The surface this binder covers is built around an exposed β-strand, with hydrophobic side chains along it and in the neighbouring loops, and charged and polar groups nearby. It belongs to a bacterial DUF3892 domain-containing protein, and its partner is an 84-residue minibinder.

Target sequence: MISRHQIFCINKSQRANPHERILSIGGFNSDGSRWKLSQQEAIKGIESGKWEFYVSNGGTRVDVIIATSIYDNKYIKTVPDGLYPDNLLSLPECPD

Starting binder: QRNKYSFTVTIYQSKEGELDLRIRIEDEKDPNRPKLPYFIIHPDEFKLFKSRKEAIEFLLRKLEKVVEAYKNGGEIKNIKIFLQ

The two are predicted to dock like this:
Amino acid sequence: MISRHQIFCINKSQRANPHERILSIGGFNSDGSRWKLSQQEAIKGIESGKWEFYVSNGGTRVDVIIATSIYDNKYIKTVPDGLYPDNLLSLPECPD
Amino acid sequence: QRNKYSFTVTIYQSKEGELDLRIRIEDEKDPNRPKLPYFIIHPDEFKLFKSRKEAIEFLLRKLEKVVEAYKNGGEIKNIKIFLQ
């Protein structure tokens, strides 16, 4: 069974390439405690079928995908919806 | 028993200006869990290509690599390609 998780927060790098800035993602477990994953952990979980992620924008769920850059680097982003450039990058920073 | 795959491929330009290659791969044994590889050329990367045609050809070469990988693991029943 694939677990679906909402992302509530991210941590970003100071990288010059805005397309690959995400370092980690985070959210809440059912008991209210926080979870946090590095981008690479998230990618491995998606690829293995362990997890699916989404963001909520105005009550609408937007799926998170693995994209591949022209340099063959994998990164996560939201599926393009035409409303916002990237729903992930607008999320608040995860606490330490 | 070999897997049987169906490919639906779209190359299009998003409202955000990205040139996207989207590949939907359906496995007949598990139709509810398609694989969805995405390859993306961002607007600031278009300068690396001489033309839109060259960018599309680059994406088609990525598609060829994915197709080859799936041929090694099973049978490809069909490939449908849409350019938008």

All structures and outcomes here are model predictions, not experimental findings.

At the start, the binder's third strand pairs with the target strand through backbone hydrogen bonds to target Thr68, and several binder side chains gather around target Ile70. Each trial makes one substitution in the current lead, initially the starting binder.

Trial 1. Binder Thr8, in the first strand, makes no stable target contact. What does Thr8Ile do?

Result: It is predicted to be harmful. Ile8 also stays off the target, and binder Arg33 loses its packing against target Ile2. Any effect is probably indirect.

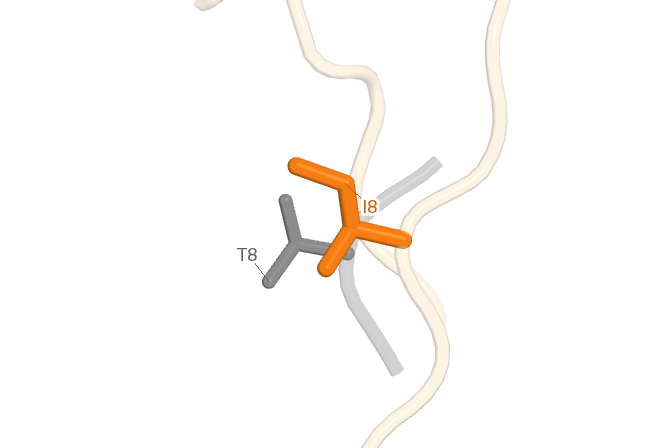
Thr8Ile, with the old side chain gray and the new one orange; target residues, blue in these close-ups, are too distant to appear here. Dashes in these pictures mark polar contacts in a single prediction; the discussion ignores those that don't recur across predictions.

Trial 2. Binder Asn3 lies in a loop with no lasting target contact. How does Asn3His fare?

Result: The substitution is predicted to be harmless, but is not kept. His3 makes no contact either, and small shifts elsewhere seem to matter little overall.

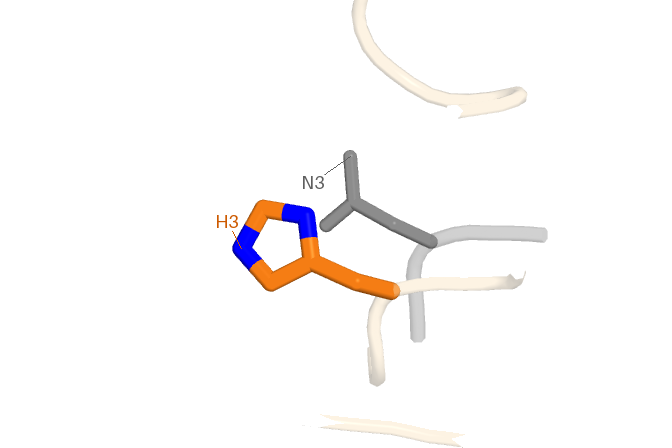
Asn3His, with no target residue near enough to draw.

Trial 3. Binder Glu45, in the first helix, rests against target Ile70. What follows from Glu45Met?

Result: A large predicted loss. The binder can no longer be placed reliably on the target. Methionine could offer hydrophobic packing, so the loss suggests that glutamate's charge or polarity matters here.

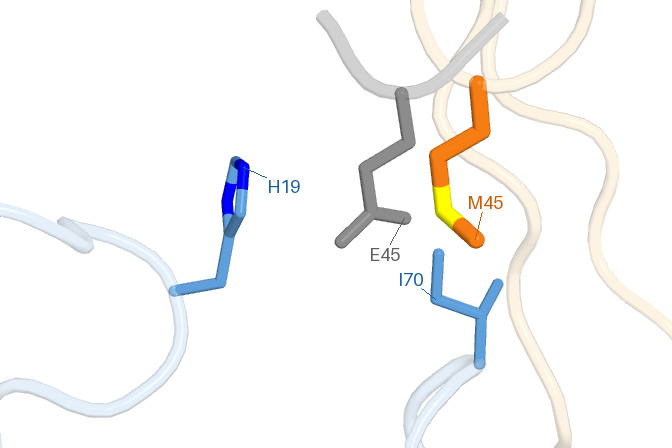
Glu45Met, overlaid on the earlier pose, with target His19 and Ile70.

Trial 4. Binder Phe46, next along that helix, has no persistent target contact. What comes of Phe46Leu?

Result: Predicted affinity is higher, and this variant becomes the current lead. Leu46 does not engage the target, but binder Asp20 and Tyr38 now meet target Pro80, and binder Lys35 hydrogen-bonds to the backbone of target Glu47. The smaller side chain may let the binder settle differently against the surface.

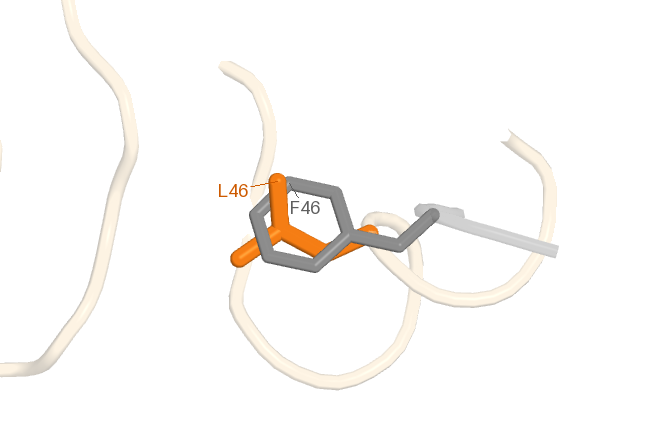
Phe46Leu, with no target residue in drawing range.

Trial 5. Binder Ile56, in the second helix, lacks a stable target contact. Does Ile56Val matter?

Result: It is predicted to be damaging. Val56 gains no contact, and binder Asp20 comes off target Pro80. Removing one carbon may loosen the binder's own packing, and valine also suits helices less well.

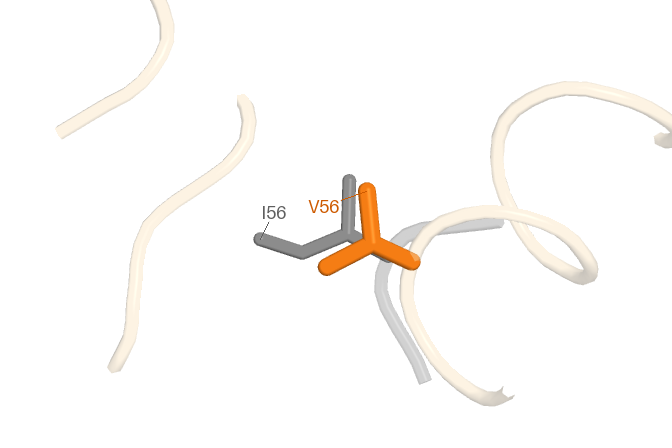
Ile56Val, with no target residue close enough to show.

Trial 6. Binder Glu18, in the second strand, forms a salt bridge with target Lys77. What happens with Glu18Asp?

Result: Predicted affinity is far lower. The salt bridge disappears, as do the contacts of binder Asp20, Lys35 and Asp44 with target Pro80, Glu47 and His19, respectively. Aspartate keeps the charge but is one methylene shorter, so reach appears to be the problem.

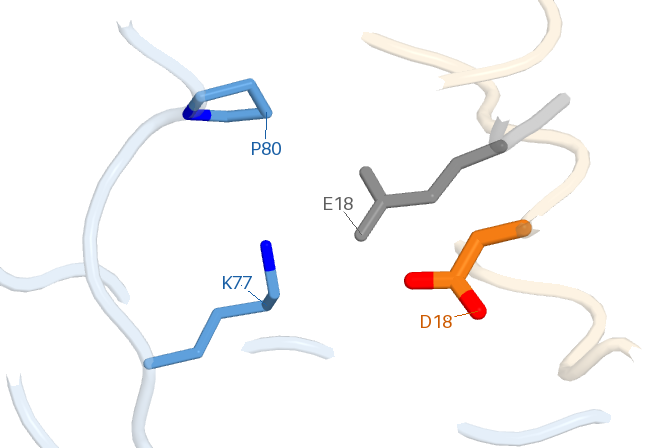
Glu18Asp, with target Lys77 and Pro80.

Trial 7. Binder Glu45 still lies against target Ile70. What does Glu45Gly bring?

Result: It is predicted to be very harmful, and no dependable binding arrangement emerges. Glycine removes the side chain and tends to destabilize helices. Since helix-friendly methionine also fares badly, the position probably depends on glutamate's combination of shape and charge.

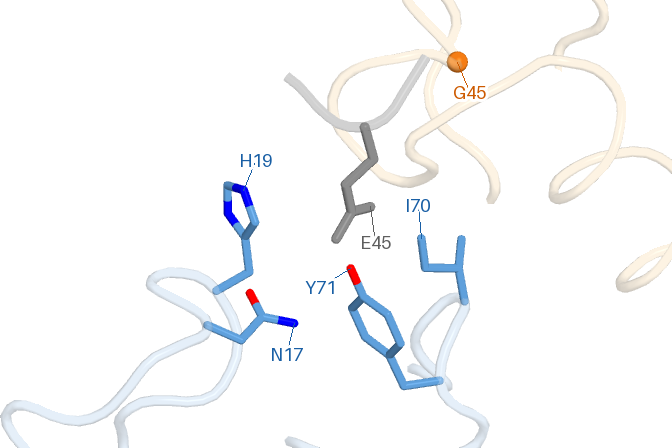
Glu45Gly, overlaid on the earlier pose, with target Asn17, His19, Ile70 and Tyr71.

Trial 8. Binder Leu36, in a loop, grazes target Ile66. How does Leu36Phe compare?

Result: Predicted affinity is essentially unchanged, so leucine stays. The ring makes the same glancing contact, apparently too peripheral for extra hydrophobic surface to count.

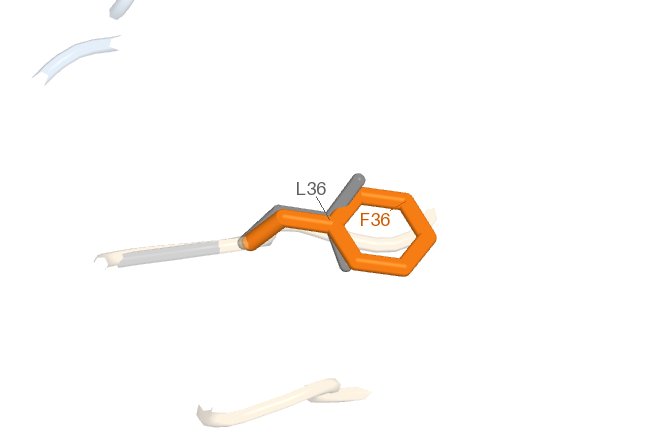
Leu36Phe, with no target residue near enough to draw.

Trial 9. Binder Leu48, in the first helix, brushes target Ile70 and Tyr71. What is the effect of Leu48Tyr?

Result: The predicted loss is large. Tyr48 touches the same pair just as lightly, while binder Asp20 loses contact with target Pro80. These contacts do not explain so steep a drop.

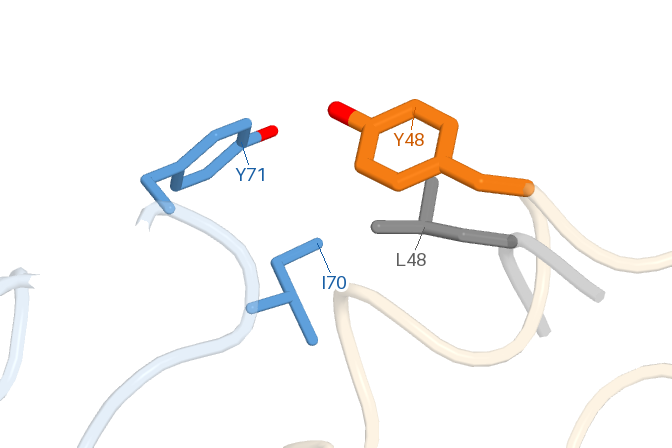
Leu48Tyr, with target Ile70 and Tyr71.

Trial 10. Binder Tyr38, in the third strand, lies against target Ile65, Ala67 and Pro80 and shares a backbone hydrogen bond with target Thr68. What does Tyr38Lys do?

Result: It is predicted to be severely damaging, leaving the binder's placement uncertain. A flexible, charged lysine is probably a poor replacement for a broad ring over this hydrophobic patch.

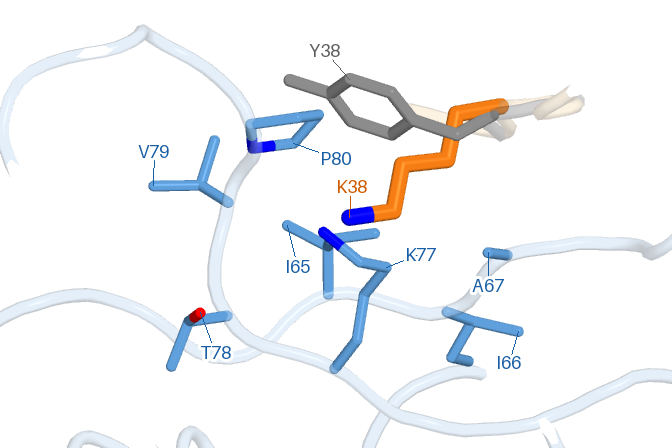
Tyr38Lys, overlaid on the earlier pose, with target residues including Ile65, Ala67, Lys77 and Pro80.

Trial 11. Binder Asp20, in the second strand, sits against target Pro80. How does Asp20Val fare?

Result: A predicted gain, and Val20 joins Leu46 in the current lead. Valine contacts the same proline. A nonpolar side chain likely suits that ring better than a carboxylate, which is costly to shield from water, and valine's preference for strands may also help.

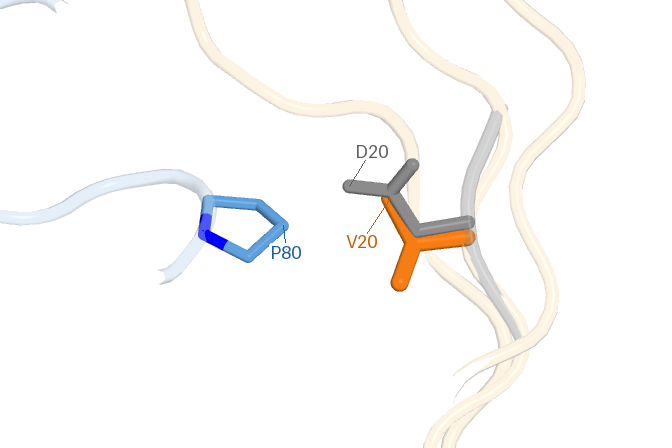
Asp20Val, with target Pro80.

Trial 12. Binder Glu16, in a loop, now only skims target Pro85. What follows from Glu16Asn?

Result: It is predicted to be tolerated, and the current lead stands. Asn16 lightly touches target Tyr84 instead, seemingly trading one marginal contact for another.

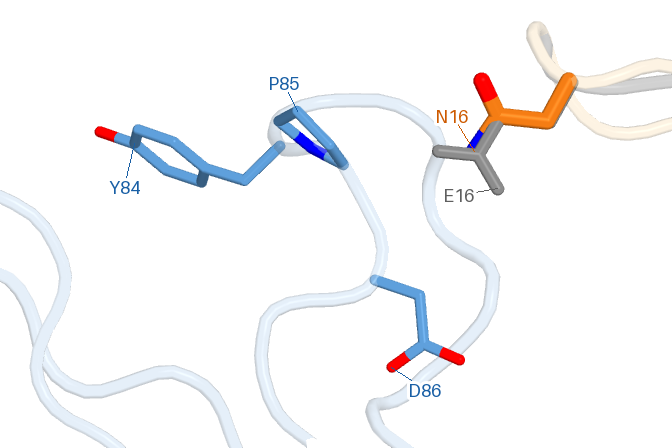
Glu16Asn, with target Tyr84, Pro85 and Asp86.

Trial 13. Binder Phe58, in the second helix, presses against target Ile70. What comes of Phe58Tyr?

Result: Predicted affinity holds about level, and phenylalanine is retained. Tyr58 keeps the contact, suggesting that the ring does the work and the hydroxyl adds little.

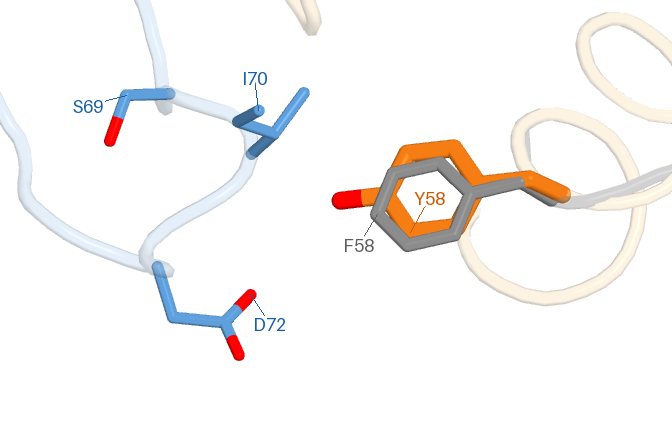
Phe58Tyr, with target Ser69, Ile70 and Asp72.

Trial 14. Binder Glu16 retains its faint loop contact with target Pro85. What about Glu16Ser?

Result: The substitution is predicted to be harmless and is not carried forward. Ser16 has no stable target contact, and binder Arg33 slips off target Ile2. Together with the asparagine variant, this implies that neither charge nor length matters much here.

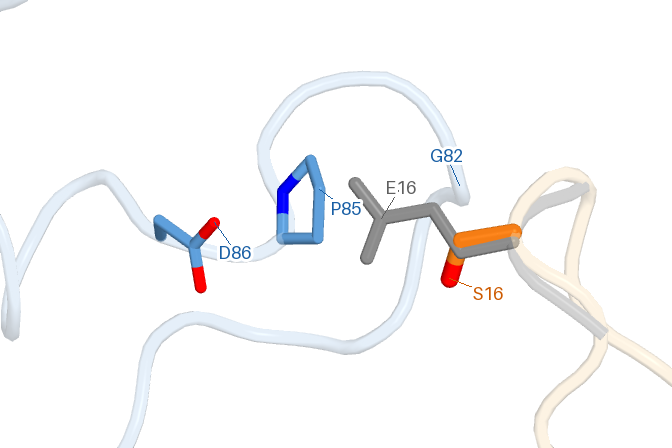
Glu16Ser, with target Gly82, Pro85 and Asp86.

Trial 15. Binder Leu48 remains at the fringe of target Ile70 and Tyr71. What happens with Leu48Trp?

Result: There is no clear predicted change, so leucine stays. Trp48 makes the same light contacts. Because tryptophan is larger than tyrosine, bulk alone cannot account for the Leu48Tyr result.

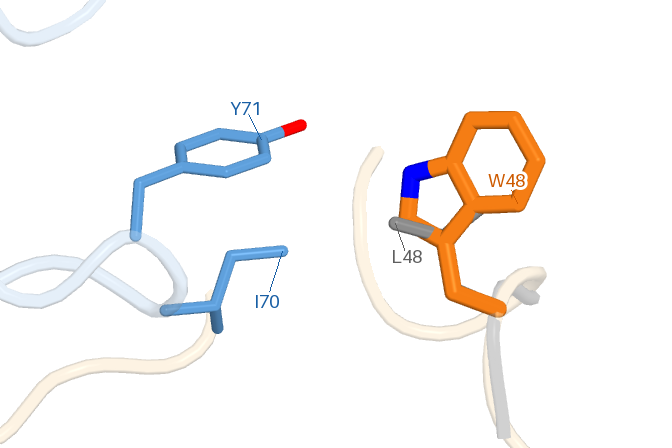
Leu48Trp, with target Ile70 and Tyr71.

Trial 16. Binder Tyr38 covers target Ile65, Ala67 and Pro80, and its backbone now bonds to both target Ile66 and Thr68. How does Tyr38Leu compare?

Result: Predicted affinity is lower. Leu38 keeps target Ile65, Pro80 and the Thr68 bond but loses Ala67 and the Ile66 bond, and binder Val20 leaves target Pro80. Leucine seems to cover part of the patch, which would explain a milder loss than with lysine.

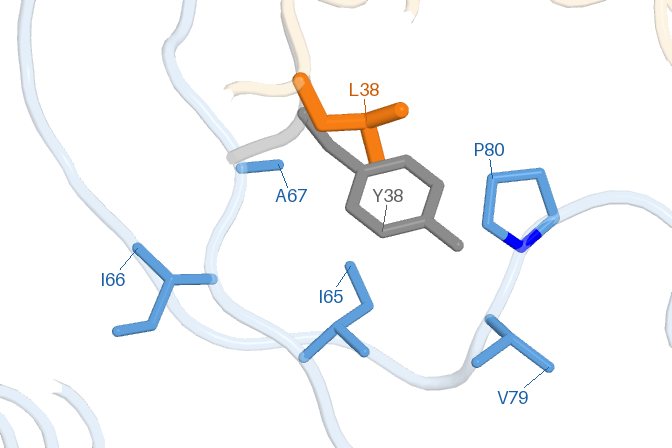
Tyr38Leu, with target Ile65, Ile66, Ala67, Val79 and Pro80.

The best design overall carries Phe46Leu and Asp20Val. Its predicted affinity is far higher than the starting binder's, and its interface is modelled with confidence.

Final binder: QRNKYSFTVTIYQSKEGELVLRIRIEDEKDPNRPKLPYFIIHPDELKLFKSRKEAIEFLLRKLEKVVEAYKNGGEIKNIKIFLQ

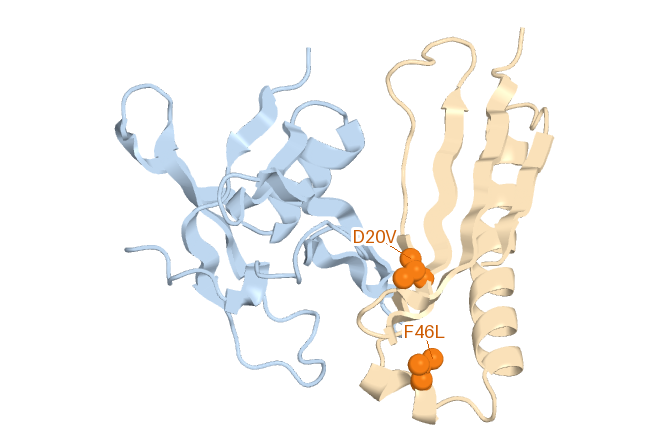
The final complex, with the target pale blue, the binder pale orange and the side chains introduced by Asp20Val and Phe46Leu as orange spheres.

The predictions favor a binder that pairs a strand with the target's, here through the backbones of binder Tyr38 and Ile40, and covers the adjacent hydrophobic patch. That means an aromatic ring at binder position 38 over target Ile65, Ala67 and Pro80, and a compact nonpolar residue at position 20 against that proline. They also favor glutamate at binder position 18, long enough to reach target Lys77, and at 45, beside target Ile70, which either phenylalanine or tyrosine at binder position 58 can cover. Binder His42 and Asp44 bond to target His19, and binder Lys62 pairs with target Asp72, though no trial tests these positions.

Away from direct contact, the predictions prefer binder Leu46, Thr8 and Ile56 to the alternatives tried, while positions 3, 16 and 36 accept the changes made. They argue against shortening Glu18, replacing Glu45 with methionine or glycine, putting tyrosine at 48, or giving up the ring at 38, especially for a charged side chain.